Biochemist: The target is the molybdopterin synthase sulfur carrier subunit from a Chloroflexota bacterium: MRIKVRGFLTVREVLGGPKELTLEMNEATIAGLLRELSIQFGESFEKMFFDPESGVVNGQVAILVNGRHHSHLPDGLNTVLKDGDDVALFPPIAGG

The starting design is an antibody Fv, numbered sequentially along each chain: VH: QVQLQQSGPELVRPGASVKMSCKASGYTSTSLLIHWVKQRPGQALEWIGMIWSLLLDTTLNQKFRGKATLNVDKSSNTAYMQLSSLTSEDSAVYYCARDGGPIDYWGQGTTLTVSS VL: DIQMTQSPASLSASVGETVTITCRASENINKNLTWYQQKQGKSPQLLVYNADNLAEGVPSRFSGSGSGTQFSLKINSLQPEDFGGYFCQHRISGRLTFGGGTKLEVK

Predicted starting complex, target first:
């Protein structure tokens, strides 16, 4: 299946510049998608989206699936993605 | 350079369980992503599964569900695999391998012998 | 599930010969195919990734080619250290699929 990924603001630069990417995946959750993006884009993606000590998603980023924040999905990061899903990624809010 | 050091050979009886380890050293990013692979003598490699230290995200080959359990300890940079209900079919060399896009680094392998 | 069919299963050749090993995917995998060398009793070592990119430190006598469903590993002017096992591998969504392997033996 094909998943559309869009990085906004500074996330776009972390994803290499394109405003949109397409990932081909056989079975994917949001967690699996984040894993593949971490492999492809390395430490700069991981530092932005994860707390390095706890390994959980940084609470200040936003991950939206078809416009809905992952924390509002019944299965959260374990949400199964479907062919053609749109995943929008937003950087941490300046608040720290 | 990245190196993967696996635990030593195991000789076990049928029905037992075994836990083997894979310690990563060298240059590491903020996460560790490890695949486990089985190879019986004279046979092709068979993928068991993978584990990622962030989110403790795992994926198993359906063939190994109920057989293999994967864990990772990020503080020691060590991945673990436990195999349960051992039979002679589980006798093999087991590799761990790091996923950096291509699978670029492999451990030396752990030989498991299940003998009645 | 994508299946990888590798051929030949075994191959005999002499030092200095050129050999070609093939791998066929059951579906289009674009260039997402990796080649490994595995010498007897040793762990695999990366040779070629993304079908045709030679890994760092791998001698230039090795080359990969192909796209879609048909892939080849070519070894020009075989050296004594080149005898051993070779296998292809496909990776998608964290899952791995391996070819059946090719044993390259000295004639």
């Amino acid at each position: 299946m094909r998943i559309k990924v869009r990085g906004f603001l500074t996330v776009r630069e972390v994803l290499g510049g394109p405003k949109e990417l397409t990932l081909e995946m056989n079975e994917a959750t949001i967690a699996g998608l984040l894993r593949e993006l971490s492999i492809q884009f390395g430490e700069s993606f991981e530092k932005m989206f994860f707390d390095p000590e706890s390994g959980v998603v940084n609470g200040q980023v936003a991950i939206l699936v078809n416009g809905r924040h992952h924390s509002h999905l019944p299965d959260g990061l374990n949400t199964v993605l479907k062919d053609g899903d749109d995943v929008a990624l937003f950087p941490p809010i300046a608040g720290g | 350079q990245v190196q993967l050091q696996q635990s030593g050979p195991e000789l076990v009886r049928p029905g037992a369980s075994v836990k083997m380890s894979c310690k990563a050293s060298g240059y590491t990013s903020t996460s560790l992503l490890i695949h486990w692979v089985k190879q019986r003598p004279g046979q092709a490699l068979e993928w068991i599964g993978m584990i990622w230290s962030l989110l403790l995200d795992t994926t198993l080959n359906q063939k190994f569900r109920g057989k293999a359990t994967l864990n990772v300890d990020k503080s020691s940079n060590t991945a673990y695999m436990q195999l349960s209900s051992l039979t002679s079919e589980d006798s093999a060399v087991y590799y761990c391998a790091r996923d950096g896009g291509p699978i670029d680094y492999w451990g030396q392998g752990t030989t498991l012998t299940v003998s009645s | 599930d994508i299946q990888m069919t590798q051929s030949p299963a075994s191959l005999s050749a002499s030092v200095g010969e050129t050999v070609t090993i093939t791998c066929r995917a059951s579906e289009n995998i674009n260039k997402n195919l990796t080649w490994y060398q595995q010498k007897q009793g040793k762990s695999p070592q990366l040779l070629v990734y993304n079908a045709d990119n030679l890994a760092e430190g791998v001698p230039s006598r090795f080359s990969g080619s192909g796209s879609g469903t048909q892939f080849s590993l070519k070894i020009n002017s075989l050296q004594p250290e080149d005898f051993g096992g070779y296998f292809c591998q496909h990776r998608i969504s964290g899952r791995l699929t391996f070819g059946g392997g090719t044993k390259l033996e000295v004639k």

How does it sit?

Structural biologist: Every structure and outcome here is predicted, with no binding measured. VH CDR-H2 covers the target's helix around Arg35 and the neighbouring Phe50 loop, while CDR-H1 reaches Glu46. VL CDR-L3 lies along target residues Glu24 to Glu27 and meets Glu36.

Biochemist: The first candidate is VL K31D/I92L. Lys31 has no lasting contact, and Ile92 rests against target Glu24, Met25 and Asn26. Would this help or hurt?

Structural biologist: Hurt badly, the prediction says. No reliable pose emerges. Swapping positive for negative charge near an acidic surface may be responsible, but the edits aren't separated.

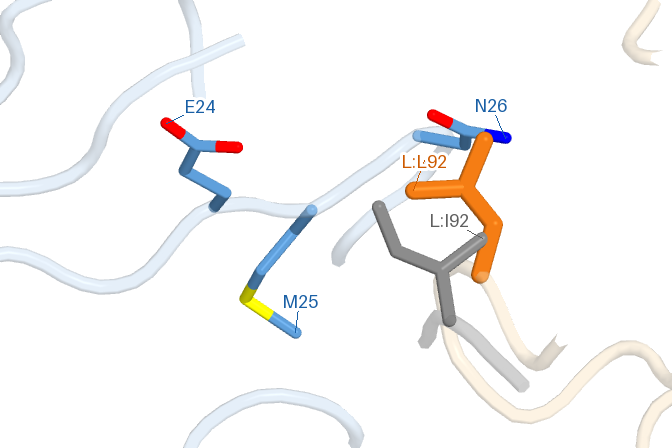
VL I92L overlaid on the earlier pose near target Glu24, Met25 and Asn26, with the old side chain gray, the new orange and target residues blue. The close-ups each come from a single predicted structure, whose polar contacts are dashed; a bond that most other predictions lack is treated as absent in the text.

Biochemist: VH D57Y with VL R91Y replaces Asp57, salt-bridged to target Arg35, and Arg91, salt-bridged to target Glu36. Is binding impaired?

Structural biologist: Yes, severely in the model, which cannot place the antibody confidently. Neutral tyrosines can replace neither charge pair, a likely cause.

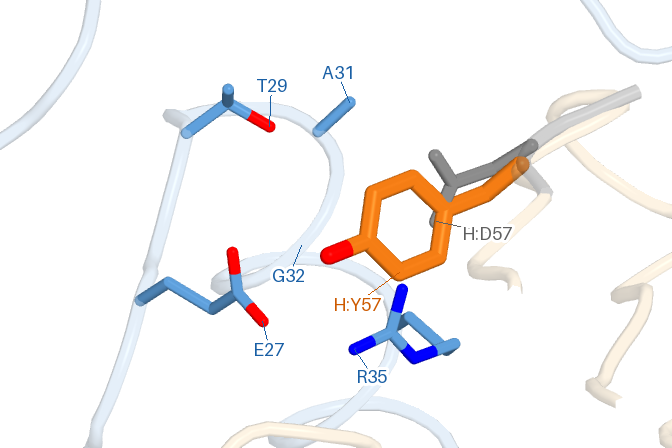
VH D57Y overlaid on the earlier pose near target Ala31, Gly32 and Arg35.

Biochemist: In VH S31K/L54S/L55V, Ser31 hydrogen-bonds to target Glu46, and both leucines flank target Phe50, with Leu55 also reaching Ala31, Val56 and Leu77. Does the variant hold on as well?

Structural biologist: No, it is predicted to hold far less well, and its placement is uncertain. Smaller side chains probably leave that hydrophobic patch underfilled, though Lys31 could contribute.

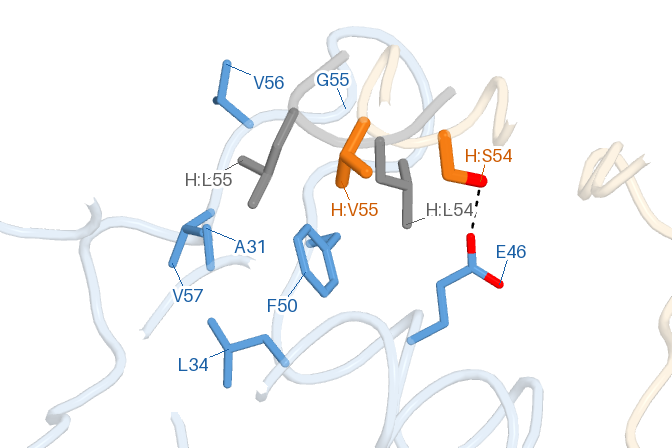
VH L54S/L55V near target Ala31, Glu46 and Phe50.

Biochemist: Still from the starting design, VL G94P changes a glycine whose backbone hydrogen-bonds to target Glu36. Help or hurt?

Structural biologist: Help, by prediction, so it becomes the current lead. Pro94 leans on target Glu27, and VL Ser93 now hydrogen-bonds with the target's Asn26 backbone, Arg35 and Glu36. Proline cannot donate a backbone hydrogen bond, but it plausibly stiffens the loop in a useful shape.

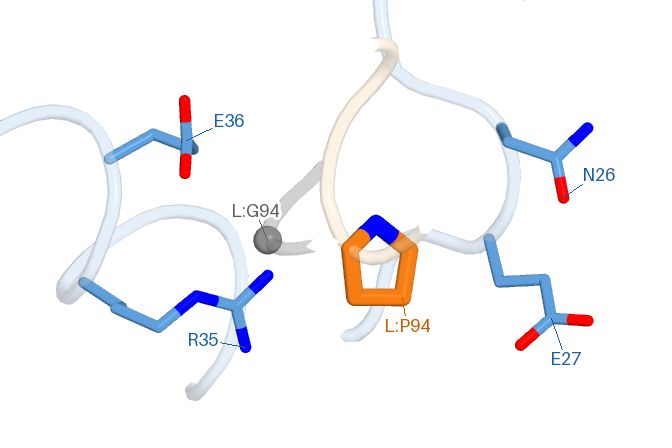
VL G94P among target Asn26, Glu27, Arg35 and Glu36.

Biochemist: Next is VH L54Y/G101F with VL R95H. Leu54 contacts target Glu46, Phe50 and Gly55, Gly101 grazes Ile39, and Arg95 bonds to Asn26 and Glu27. Is binding impaired?

Structural biologist: Yes, predicted binding falls steeply. Phe101 reaches Gln40, but Tyr54 loses Glu46, and His95 keeps Asn26 without the Glu27 salt bridge. Either loss could matter.

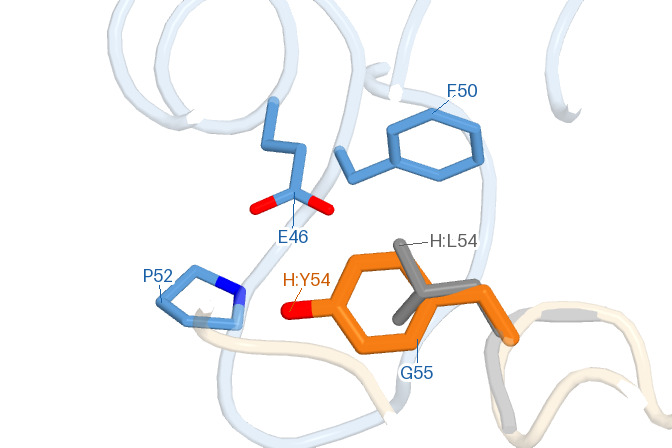
VH L54Y beside target Glu46, Phe50 and Gly55.

Biochemist: VL R91N/S93T alters the arginine paired with target Glu36 and the serine bonded to Asn26, Arg35 and Glu36. Does it hold on as well?

Structural biologist: No, the modelled hold is far poorer, with no dependable pose. Losing Arg91's charge is again a suspect, although branched threonine might also crowd the loop.

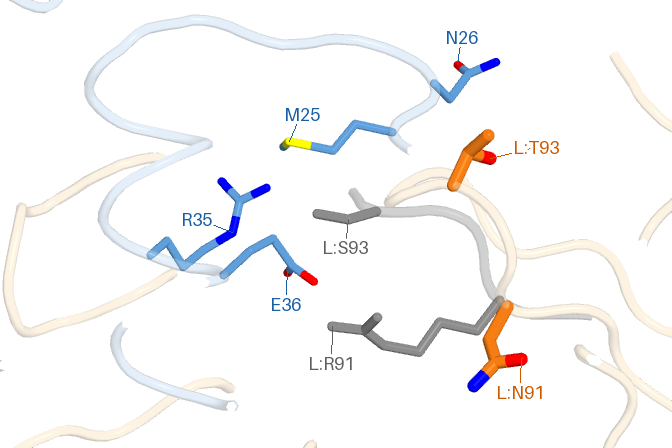
VL R91N/S93T overlaid on the earlier pose near target Asn26, Arg35 and Glu36.

Biochemist: What about VL I92L alone, where isoleucine now touches target Met25 and Asn26? Help or hurt?

Structural biologist: Neither, really, in the prediction, so it isn't kept. Leucine covers both residues plus Glu24, and the similar shapes seem interchangeable. That points toward K31D in the first candidate, though the background differed.

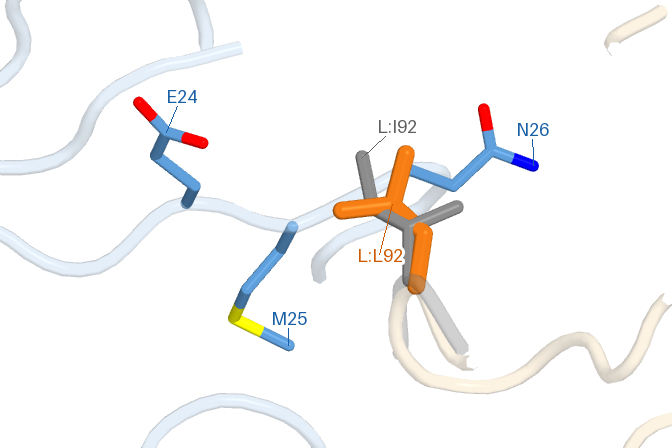
VL I92L against target Glu24, Met25 and Asn26.

Biochemist: VH G101R with VL S93P changes the glycine skimming target Ile39 and that hydrogen-bonding serine. Is binding impaired?

Structural biologist: Not at all; it's predicted to be enhanced, and both edits join the current lead. Arg101 hydrogen-bonds to target Gln40. Pro93 nestles against Met25 and Glu36 and keeps the Asn26 backbone bond, although serine's other bonds and VL Arg95's salt bridge go. Longer reach, a stiffer loop or both could explain the gain.

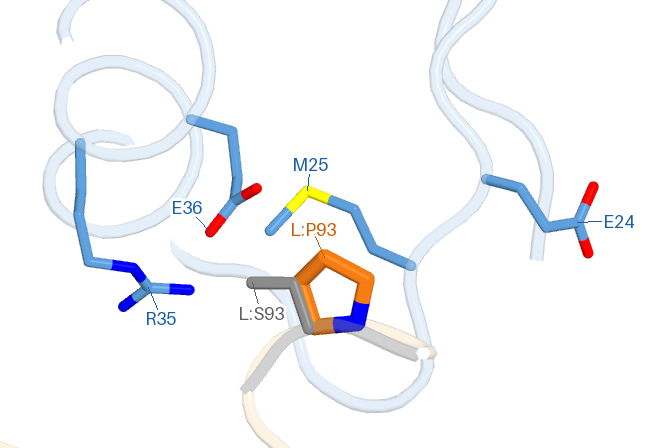
VL S93P near target Met25, Arg35 and Glu36.

Biochemist: VH L33S shrinks a leucine lying on target Arg35 and Ile39. Does it hold on as well?

Structural biologist: Yes, about as well in the model, and the current lead stays. Ser33 retains only Ile39, which VH Asp99 now touches too, perhaps compensating.

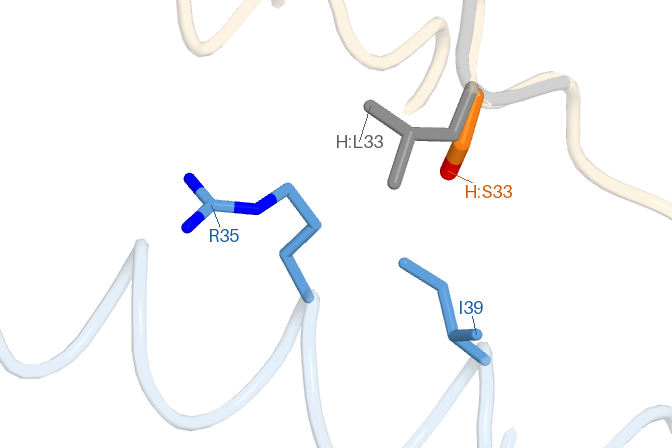
VH L33S beside target Arg35 and Ile39.

Biochemist: Consider VH L54P with VL P93S. Leu54 lies against target Glu46 and Phe50, and Pro93 against Met25 and Glu36. Help or hurt?

Structural biologist: Hurt, according to the prediction. Ser93 regains its hydrogen bonds and VL Arg95 its salt bridge, but Pro54 only brushes target Phe50 and Gly55. Lost hydrophobic cover or a looser CDR-L3 may outweigh the recovered bonds.

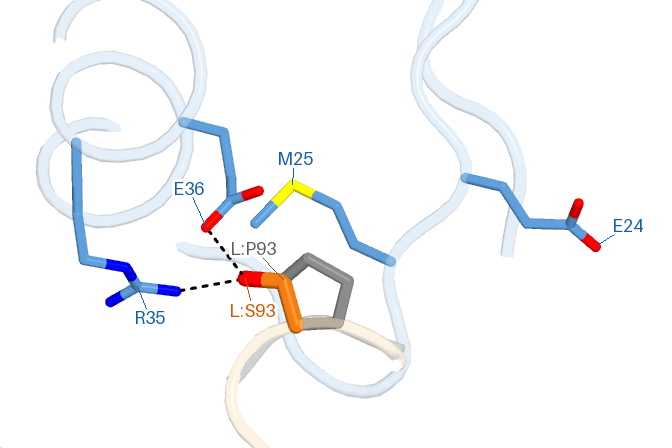
VL P93S near target Met25, Arg35 and Glu36.

Biochemist: In VH T28P/L54M/L55I, Thr28 grazes target Glu43, Leu54 meets Glu46 and Phe50, and Leu55 meets Ala31, Phe50 and Leu77. Is binding impaired?

Structural biologist: Yes, it's predicted to weaken. Pro28 makes no lasting contact, Met54 keeps leucine's partners, and Ile55 loses Leu77, while VL Arg95 regains bonds to Asn26 and Glu27. Shape may matter here as well as hydrophobicity, though no edit is isolated.

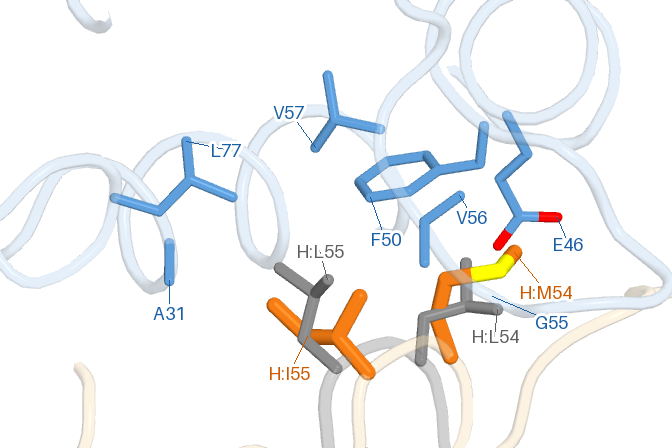
VH L54M/L55I near target Ala31, Phe50 and Leu77.

Biochemist: VH L55G with VL R91K removes that same Leu55 side chain and shortens target Glu36's salt-bridge partner. Does it hold on as well?

Structural biologist: No, the computed hold is much weaker. VH Gly55 keeps only a backbone bond to the target's Gly55, and Lys91 scarcely reaches Glu36. VH Trp52 also loses target Leu34, and VH Leu33 loses Arg35. The emptied patch could be responsible, or lysine may lack arginine's reach.

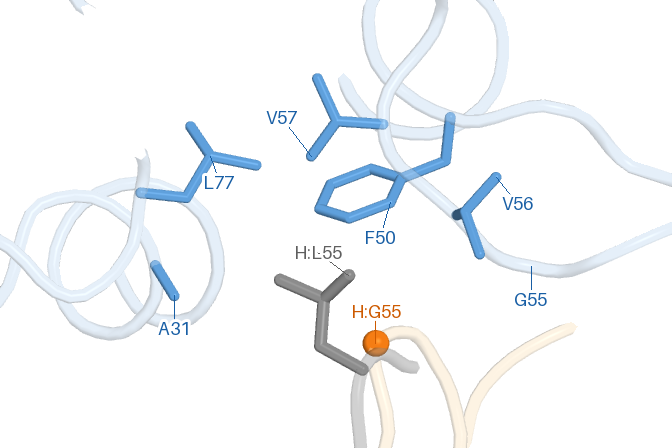
VH L55G near target Ala31, Phe50, Gly55 and Leu77.

Biochemist: VH S29K/S31G replaces serines that hydrogen-bond to target Glu46 in the current lead. Help or hurt?

Structural biologist: Neither, as predicted, so nothing is carried forward. Lys29 hardly contacts Glu46, Gly31 keeps a backbone bond to it, and VL Arg95 regains Asn26 and Glu27. These hydroxyls appear dispensable.

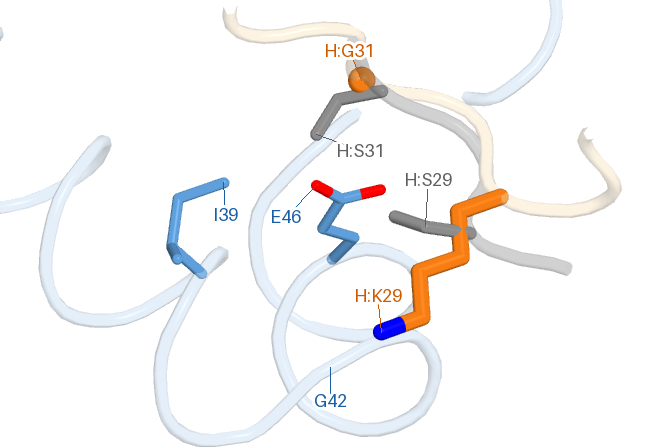
VH S29K/S31G near target Ile39, Gly42 and Glu46.

Biochemist: VL P94R replaces the proline resting on target Glu27. Is binding impaired?

Structural biologist: Yes, predicted binding drops sharply. Arg94 lands close to target Arg35, while VL Ile92 loses Met25 and Pro93 loses its Asn26 backbone bond. Charge repulsion and lost rigidity probably both unsettle the loop.

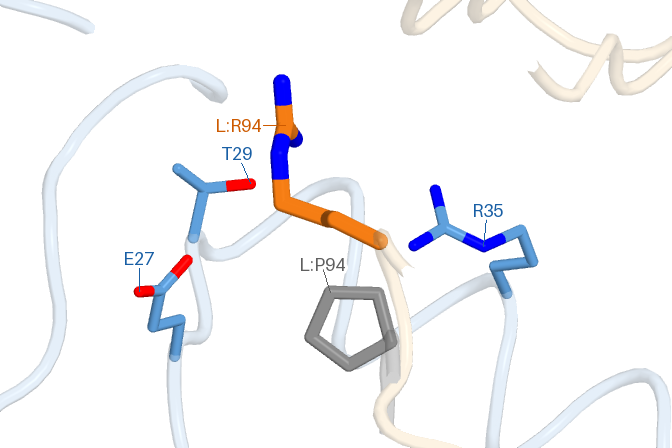
VL P94R near target Glu27, Thr29 and Arg35.

Biochemist: Now take VH T30K with VL N30K/I92L. Thr30 hydrogen-bonds to target Glu46, Asn30 grazes Arg2, and Ile92 covers Glu24 to Asn26. Does it hold on as well?

Structural biologist: Yes, and even better in the prediction, so all three edits are kept. VL Lys30 forms a salt bridge with target Glu24, VH Lys30 only skims Glu46, and Leu92 keeps isoleucine's partners. Since I92L alone changed little, the new salt bridge is a plausible cause, though unproven.

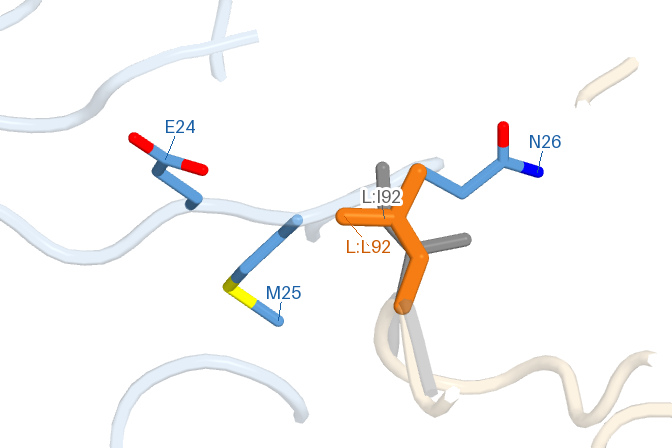
VL I92L alongside target Glu24, Met25 and Asn26.

Biochemist: Which design comes out best overall?

Structural biologist: That one, carrying VH T30K/G101R and VL N30K/I92L/S93P/G94P. It is predicted to bind far better than the start, with a confidently modelled interface: VH: QVQLQQSGPELVRPGASVKMSCKASGYTSKSLLIHWVKQRPGQALEWIGMIWSLLLDTTLNQKFRGKATLNVDKSSNTAYMQLSSLTSEDSAVYYCARDGRPIDYWGQGTTLTVSS VL: DIQMTQSPASLSASVGETVTITCRASENIKKNLTWYQQKQGKSPQLLVYNADNLAEGVPSRFSGSGSGTQFSLKINSLQPEDFGGYFCQHRLPPRLTFGGGTKLEVK

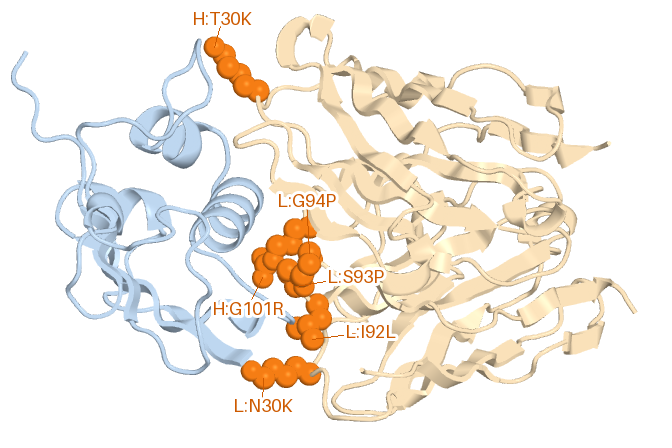
The final complex, with the target pale blue, the binder pale orange and side chains that differ from the start as orange spheres.

Biochemist: So what does this target want from a binder?

Structural biologist: The predictions favor hydrophobic cover around target Phe50, from VH Trp52, Leu54 and Leu55, beside complementary charges: VH Asp57 for target Arg35 and VL Arg91 for target Glu36. Every candidate changing either leucine or either charge fares worse, though always with other edits present.

They also favor prolines at VL 94 and probably 93, holding CDR-L3 against target Met25 to Glu27. Long basic side chains at the edges appear in improved designs, with VL Lys30 reaching Glu24 and VH Arg101 reaching Gln40. VL 92 accepts isoleucine or leucine, and VH 29, 31 and 33 tolerate the changes tried.

The things to avoid are shrinking or reshaping the CDR-H2 leucines, disturbing the central salt bridges, putting positive charge at VL 94 beside target Arg35, and probably putting an acid at VL 31.